# Side-chain substitutions in an antibody against a host attachment protein

The surface that this antibody covered on the host attachment protein from Erythrobacteraceae ran across several strands, a neighboring helix and nearby loops. It mixed charged and polar side chains with small nonpolar patches of proline, alanine and leucine.

Target sequence: MKIATGTLVMAMDGSKAHLFKNAGDTQKPLLEPISSHQAANPRSSEQGTDRPGRSFSSGSPRRSAMGETDLHDLAETDFVREASQLLDKTQQEHDRGVILLASPTVLGEFRKCCPERLRPSILAEIGKDVVNHAPDKIVSIIDAVDG

Starting antibody Fv, with its heavy and light variable domains: VH: EVQLVQSGAEVKKPGASVKVSCKASGYTSDFYITYWVRQAPGQGLEWIGEIWTLFGRKNFNEKFKSRATLTVDTSTSTAYLELSSLRSEDTAVYYCARNIAHSYWGQGTLVTVSS VL: DIQMTQSPSSLSASVGDRVTITCKASQNINYNLAWFQQKPGKAPKGLIYSAGYLQSGVPSRFSGSGSGTDFTLTISSLQPEDFATYYCQQSDFIPRTFGQGTKVEIK

A model of the two together, with the target as the first chain:
Amino acid sequence: MKIATGTLVMAMDGSKAHLFKNAGDTQKPLLEPISSHQAANPRSSEQGTDRPGRSFSSGSPRRSAMGETDLHDLAETDFVREASQLLDKTQQEHDRGVILLASPTVLGEFRKCCPERLRPSILAEIGKDVVNHAPDKIVSIIDAVDG
Amino acid sequence: EVQLVQSGAEVKKPGASVKVSCKASGYTSDFYITYWVRQAPGQGLEWIGEIWTLFGRKNFNEKFKSRATLTVDTSTSTAYLELSSLRSEDTAVYYCARNIAHSYWGQGTLVTVSS
Amino acid sequence: DIQMTQSPSSLSASVGDRVTITCKASQNINYNLAWFQQKPGKAPKGLIYSAGYLQSGVPSRFSGSGSGTDFTLTISSLQPEDFATYYCQQSDFIPRTFGQGTKVEIK
Repeated sequence: MKIATGTLVMAMDGSKAHLFKNAGDTQKPLLEPISSHQAANPRSSEQGTDRPGRSFSSGSPRRSAMGETDLHDLAETDFVREASQLLDKTQQEHDRGVILLASPTVLGEFRKCCPERLRPSILAEIGKDVVNHAPDKIVSIIDAVDG
Repeated sequence: EVQLVQSGAEVKKPGASVKVSCKASGYTSDFYITYWVRQAPGQGLEWIGEIWTLFGRKNFNEKFKSRATLTVDTSTSTAYLELSSLRSEDTAVYYCARNIAHSYWGQGTLVTVSS
Repeated sequence: DIQMTQSPSSLSASVGDRVTITCKASQNINYNLAWFQQKPGKAPKGLIYSAGYLQSGVPSRFSGSGSGTDFTLTISSLQPEDFATYYCQQSDFIPRTFGQGTKVEIK
């Protein structure tokens, strides 16, 4: 898949998001960083509200209180929601298409919270976690996708 | 081009607080993280913390977390660092900086803490 | 906290020399390393993002390389305006941490 000039590219997981713009062309893409976002402590970032899964089925051998895994999942969901809102604002300002790269699980969370205005601008969702890859490797992964 | 303009130098006594401002001028719509760094005289750079300018999410160096407050006013494109319970060791130039995409730095604010 | 160690702490060089500065992280930081230049009495200036990306307006004589724990800043032909202190910074972990700096002086 080729990346048009000015296309926004977001690589993310549950705690990091890197936002780029293609400052090059389709033949020689250059992912120029716009911003990088990171959650410091997933447990503390989500503690101000209701916990998901607090109601359990009776008779289930579940923990009686929310564990570290449940708090971690809440923090990741909150981070993905914030990243989607950031992407929406950036897309409004740039008025360009968007390519997303994340694991299928993170893409699933993104779809649940994606602002309605942003949806038509999403050109592709690539189910690969590339958040720790160099920008030129991200370009190679996008280029390898049939499109 | 974006410029970050910080508030002027401050002289404070131990135990006081200081509030340093950092205003963006020019094109500012792409700024999403403001981070704060200090440099004691003759020393290297030390990261204090950061704030997402749009959402108010904060990350701190634990060394400062109990004394540092980070805020933003998106209507004026201004970020603030407030550091309380000042000590002589807090004497430093305080810098704001923004976004990896364009690594913009303020001119620095000298804070002097002395009796 | 991730410790960032720069080498050398200082060096003397002449205009036109090739200069190499290294930065070593105490843990794998992937590509999340930046390089900054600072002149006396001035704020730092960003040079390199994501280990090898030039900031806008930075001359092509600057280059960065590396990943994981070992990173290098190279100035291919030193110019008079390049005499400064250089810092690396990791941004993969909180707190973000800087190297101690490398001062590049005129020979």

Residues were numbered sequentially along each chain, without an antibody numbering scheme. Those marked heavy or light belong to the antibody, and all others to the target. The structures were predicted and the outcomes were computed from their interfaces, so neither was measured. A script chose the substitutions, and each candidate was built on and compared with the incumbent, the best design up to that point.

1. The first candidate combined heavy F55T and heavy R57F in CDR-H2. Heavy Phe55 had rested against the target's Gln85, and heavy Arg57 had formed a salt bridge with Glu82 on the same helix. Predicted affinity decreased sharply, and the starting design stayed. The antibody could no longer be placed with confidence. Losing the charge pair was a plausible cause, although the two substitutions could not be judged separately.

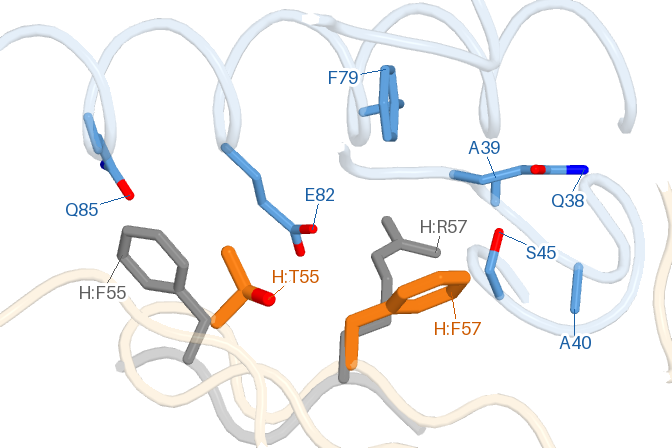
Heavy F55T and R57F are laid onto the earlier pose near Glu82 and Gln85, with old side chains gray, new ones orange and target residues blue. Here and below, any dashes link polar atoms that lie close in one sampled model; the text goes by what most predictions agree on, which may be fewer bonds.

2. Light Y31N and light Y49W replaced two tyrosines, the first touching Ala134 from CDR-L1 and the second touching Pro33 from the framework. The result was a large decrease in predicted affinity. No reliable binding arrangement emerged. Removing one ring and enlarging the other may have spoiled the fit against these small nonpolar residues, with either or both responsible.

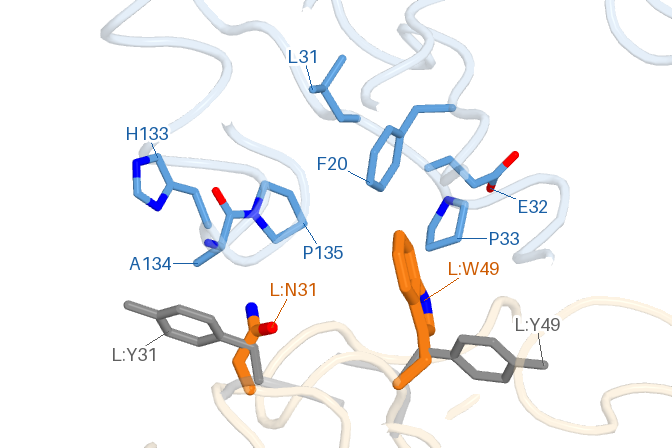
Light Y31N and Y49W are overlaid on the earlier pose beside Pro33, His133 and Ala134.

3. Heavy D30K reversed a CDR-H1 charge that had sat close to the similarly negative Glu93, while light I94T changed a CDR-L3 residue lying against Ala40. Predicted affinity decreased, and the pair was dropped. The modelled placement was too uncertain to show a new salt bridge. Lysine could in principle attract Glu93, but any benefit may have been outweighed by trading isoleucine for the smaller, more polar threonine.

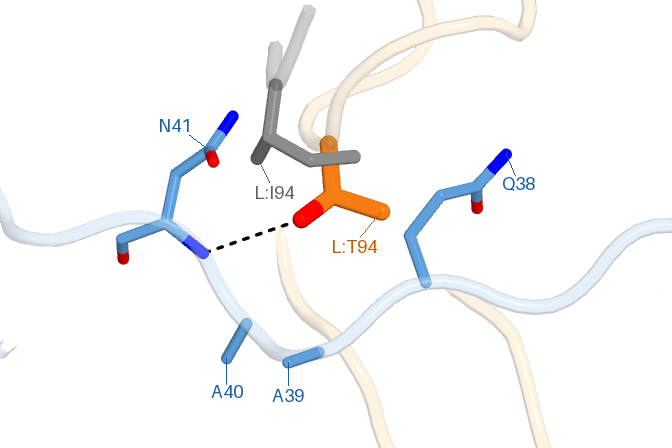
Light I94T is shown with Gln38, Ala39, Ala40 and Asn41.

4. Light N30Y put an aromatic ring in CDR-L1, where asparagine had leaned on the target's Asn132. Predicted affinity was essentially unchanged, so the incumbent remained. The tyrosine touched Asn132 as well, and heavy Leu54 picked up a contact with Leu86. The position apparently had room for a larger side chain but gained little from it.

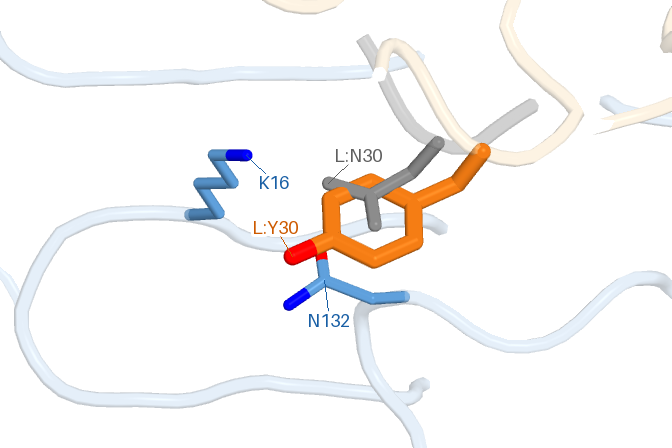
Light N30Y appears beside Lys16 and Asn132.

5. In CDR-L2, light Y53M exchanged a tyrosine lying against Pro135 for methionine. Predicted affinity decreased steeply. The candidate had no trustworthy pose from which to read contacts. Aromatic faces often pack well against proline rings, and a flexible methionine, though hydrophobic, probably could not supply the same flat surface.

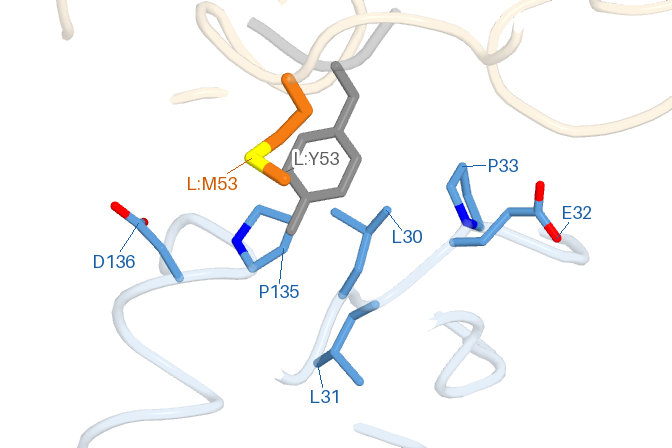
Light Y53M is shown among Glu32, Pro33, Pro135 and Asp136.

6. Heavy Y32G and heavy N59G removed two side chains. Heavy Tyr32 in CDR-H1 had touched His37, Leu86 and Lys89, and heavy Asn59 in CDR-H2 had hydrogen-bonded to the backbone of Gln38 and Ala40. A large decrease in predicted affinity followed, and the complex became poorly defined. Lost packing, lost hydrogen bonds and the extra flexibility of glycine could each have contributed.

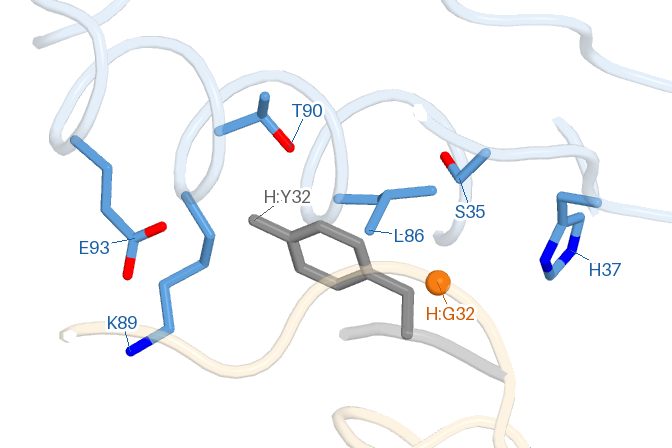
Heavy Y32G is drawn with His37, Leu86 and Lys89.

7. Light D92L altered a CDR-L3 aspartate that had made a salt bridge with Lys16 and, through its backbone, a hydrogen bond with Gln38. Predicted affinity decreased greatly, with no dependable placement on the target. Leucine is branched like aspartate but carries no charge, which suggested that pairing with Lys16 helped anchor this loop.

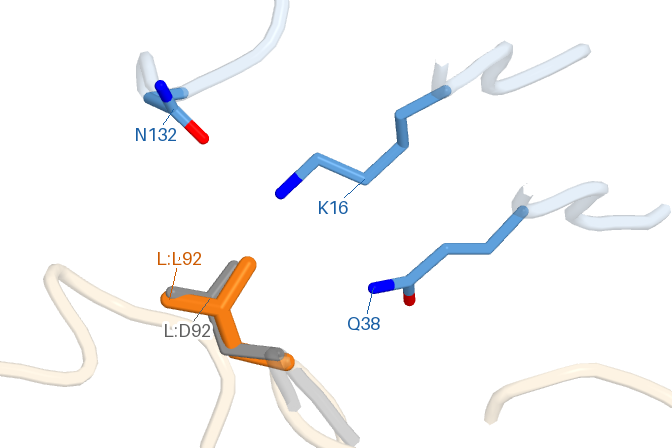
Light D92L is shown near Lys16, Gln38 and Asn132.

8. Heavy D30Q, made alone, put a neutral amide in place of the aspartate near Glu93. This candidate showed a large decrease in predicted affinity, and its position on the target was unresolved. The contacts did not explain the result, since easing a repulsion between like charges would ordinarily help. The aspartate may have mattered to the shape of its own loop.

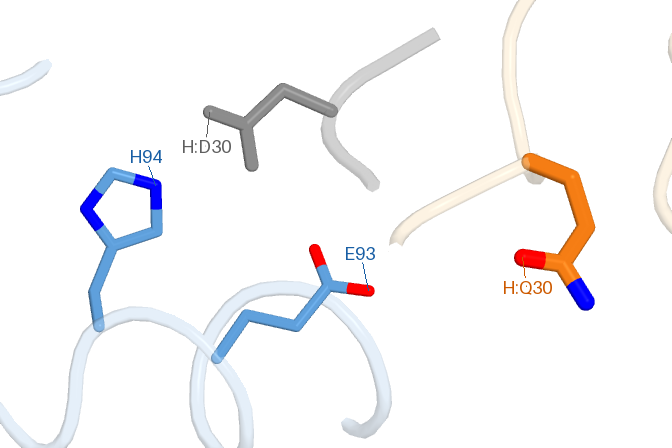
Heavy D30Q is superimposed on the earlier pose next to Glu93 and His94.

9. Heavy F55V shortened the CDR-H2 side chain that had rested on Gln85. Predicted affinity increased, and this candidate became the incumbent. Valine touched both Glu82 and Gln85, and neighboring heavy Leu54 reached Leu86, while light Ser50 lost its contact with Pro135. A compact nonpolar group seemed to let the loop settle against the helix more comfortably than the ring had.

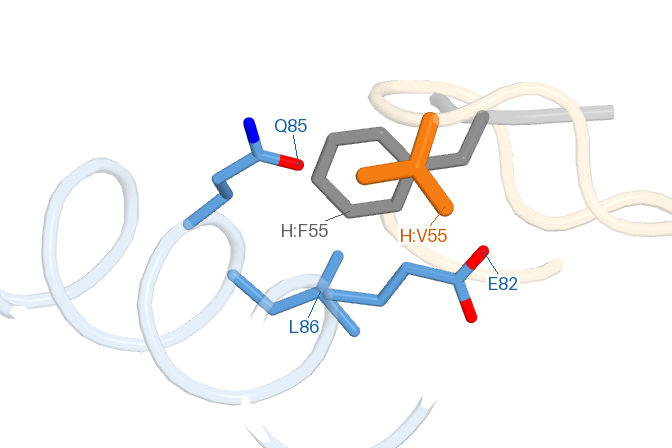
Heavy F55V is shown against Glu82, Gln85 and Leu86.

10. Light Y49F removed only the hydroxyl from the framework tyrosine beside Pro33. Relative to the new incumbent, predicted affinity decreased sharply. The antibody shifted on the target, the phenylalanine met His18 and Ser36 instead, and light Tyr31 lost a contact with His133. The hydroxyl probably helped hold the light chain in register, a job that the ring alone could not do.

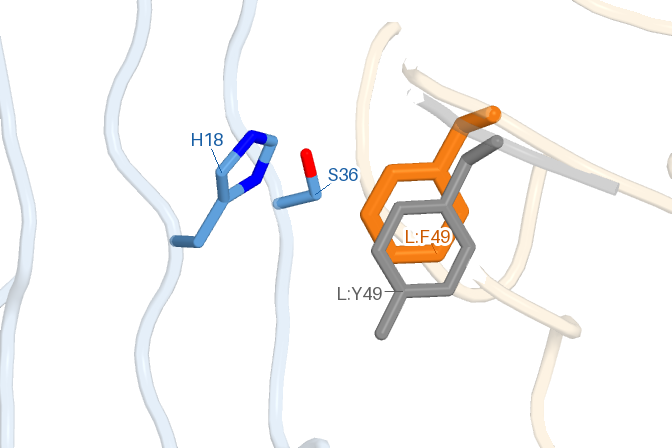
Light Y49F is shown near His18 and Ser36, with the old binder laid onto the new pose.

11. Heavy V55H replaced the valine touching Glu82 and Gln85, and heavy I100T changed a CDR-H3 residue that had no consistent contact with the target. Predicted affinity decreased by a wide margin, so heavy Val55 stayed. No convincing pose was found. A larger, more polar histidine may have undone the fit at the helix, but an effect of threonine on CDR-H3 could not be excluded.

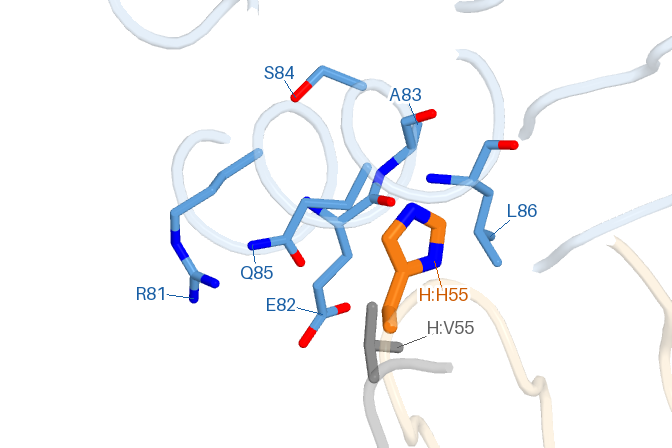
Heavy V55H is laid onto the earlier pose alongside Glu82, Gln85 and Leu86.

12. Light I94K introduced a long, positively charged side chain where isoleucine had covered Ala40. The decrease in predicted affinity was large, and the binding geometry was left uncertain. Alanine offers a methyl group and nothing to balance a charge, so the site likely favored a nonpolar partner. That reading also fitted the earlier candidate with threonine here.

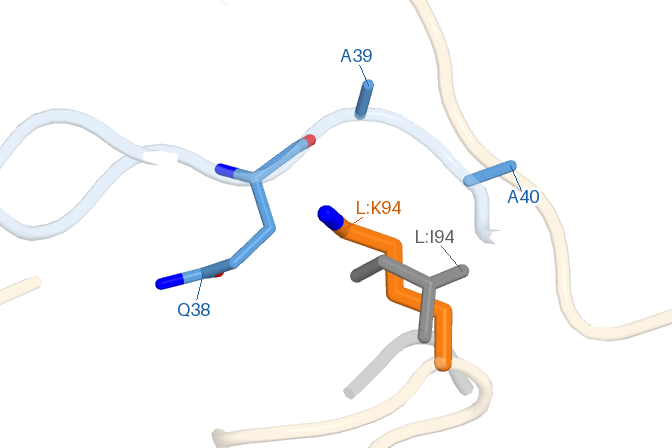
Light I94K is overlaid on the earlier pose by Gln38, Ala39 and Ala40.

13. Heavy R57Y came together with light N30H. The arginine had lain against Glu82 and formed a salt bridge with it, while the asparagine had touched and hydrogen-bonded to Asn132. Predicted affinity decreased heavily, and new contacts could not be assigned. Both candidates with an aromatic residue in place of heavy Arg57 had now fared poorly, pointing to the salt bridge, though each carried a second substitution.

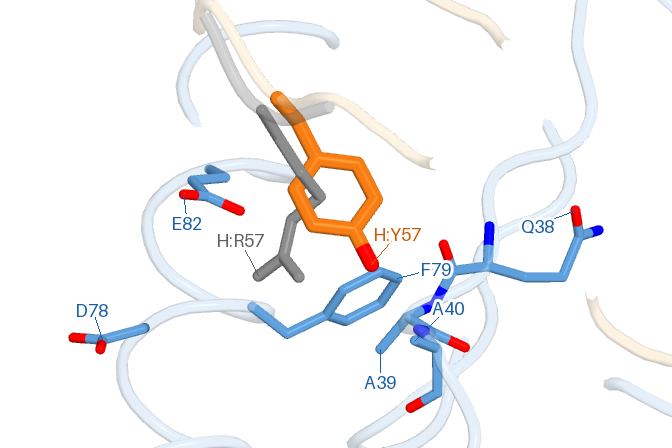
Heavy R57Y is superimposed on the earlier pose near Ala39, Phe79 and Glu82.

14. Light R96W swapped a CDR-L3 arginine, hydrogen-bonded to Gln38, for tryptophan. Predicted affinity decreased, and the incumbent held. The ring touched Gln38 without that bond, and the backbone of light Ser91 also lost its bond to Gln38. Heavy Leu54 parted from Lys89, and light Tyr31 from His133. Light Ser50 regained Pro135 and light Asp92 added a backbone hydrogen bond to Lys16, but these gains apparently did not make up for the losses.

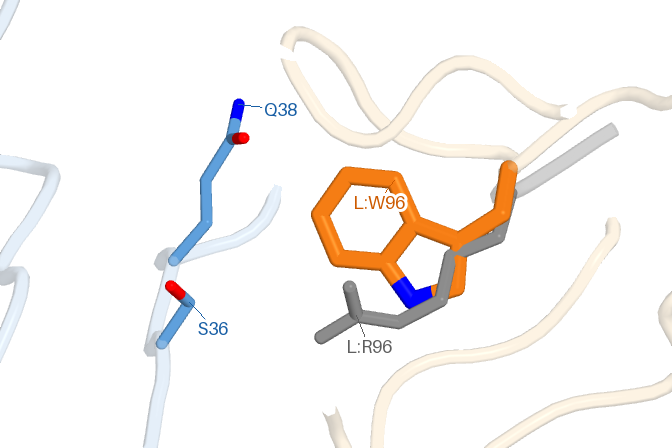
Light R96W is drawn with Ser36 and Gln38.

15. Heavy W52F trimmed a CDR-H2 tryptophan that had contacted His37, Gln38, Phe79 and Leu86. Predicted affinity increased, and the substitution joined heavy F55V in the incumbent. Phenylalanine kept only His37. Elsewhere, heavy Arg57 reached Ala39, heavy Ala101 reached Pro33, and the backbone of light Asp92 bonded to Lys16, while heavy Ile33 lost His37 and light Ser91 lost its backbone bond to Gln38. The smaller ring may have allowed the surrounding loops to sit better, even though it touched less itself.

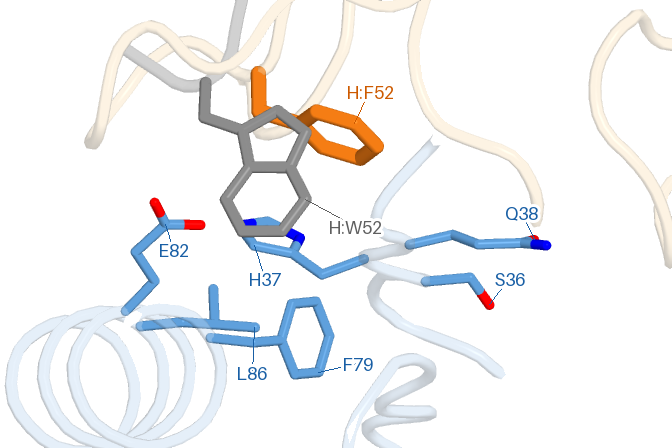
Heavy W52F is shown among His37, Gln38, Phe79 and Leu86.

16. Heavy I100E was paired with light Y53F. In the incumbent, the isoleucine had touched Ser36, and the tyrosine had lain on Pro135 while hydrogen-bonding to the side chain and backbone of Asp136. Predicted affinity increased, and both substitutions were kept. The glutamate rested against Ser35, and the phenylalanine spanned Glu32, Pro33 and Pro135. Heavy Arg57 gained packing against Glu82, while heavy Ala101 left Pro33. A ring between the prolines seemed more important than its hydroxyl, and glutamate may have suited the polar strand, but neither substitution could be credited alone.

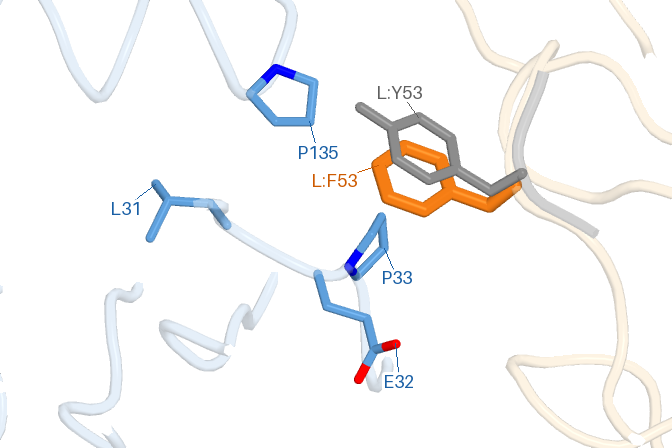
Light Y53F appears with Glu32, Pro33 and Pro135, with the old binder laid onto the new pose.

The best design overall was candidate 16, which carried heavy W52F, F55V and I100E together with light Y53F. Its predicted affinity showed a large increase over the start, and its interface was modelled with confidence.

Final sequence: VH: EVQLVQSGAEVKKPGASVKVSCKASGYTSDFYITYWVRQAPGQGLEWIGEIFTLVGRKNFNEKFKSRATLTVDTSTSTAYLELSSLRSEDTAVYYCARNEAHSYWGQGTLVTVSS VL: DIQMTQSPSSLSASVGDRVTITCKASQNINYNLAWFQQKPGKAPKGLIYSAGFLQSGVPSRFSGSGSGTDFTLTISSLQPEDFATYYCQQSDFIPRTFGQGTKVEIK

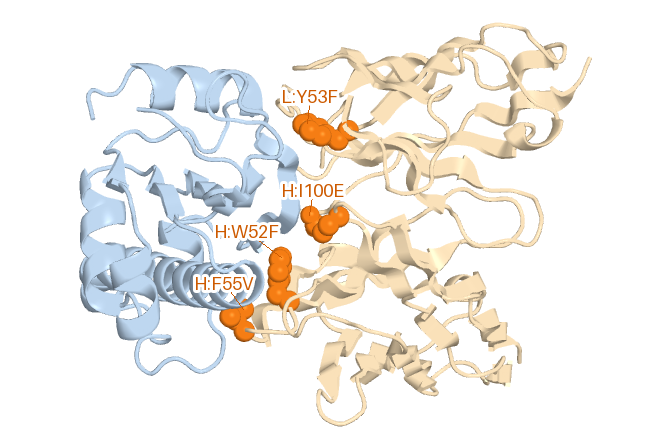
The whole final complex is shown with the target pale blue, the binder pale orange and the side chains that differ from the start as orange spheres.

On the heavy chain, the predictions favored moderately sized nonpolar side chains in CDR-H2: heavy Phe52 on His37, heavy Leu54 on Leu86 and Lys89, and heavy Val55 on Glu82 and Gln85. On the light chain, they favored aromatic rings over the patch around the two prolines, with light Tyr31 on His133 and Ala134, light Tyr49 on Pro33, and light Phe53 reaching both Pro33 and Pro135. Light Tyr49, which hydrogen-bonded to the backbone of Pro33 in the final model, appeared to need its hydroxyl, whereas light position 53 could do without one, at least alongside heavy Glu100.

The favored polar contacts were a positive heavy Arg57 opposite Glu82, a negative light Asp92 opposite Lys16, and hydrogen bonds from light Arg96 to Gln38 and from heavy Asn59 to the backbone of Gln38 and Ala40. Nonpolar light Ile94 covered that same stretch.

The predictions argued against removing either salt bridge, placing a charge at light position 94, replacing the ring at light position 53 with a flexible chain, or stripping contact residues down to glycine, although some of that evidence came from paired substitutions. They also favored leaving heavy Asp30 alone despite its apparent charge conflict. Overall, the modelled target preferred a binder that kept its charge pairs and light-chain rings while carrying less bulk at heavy positions 52 and 55.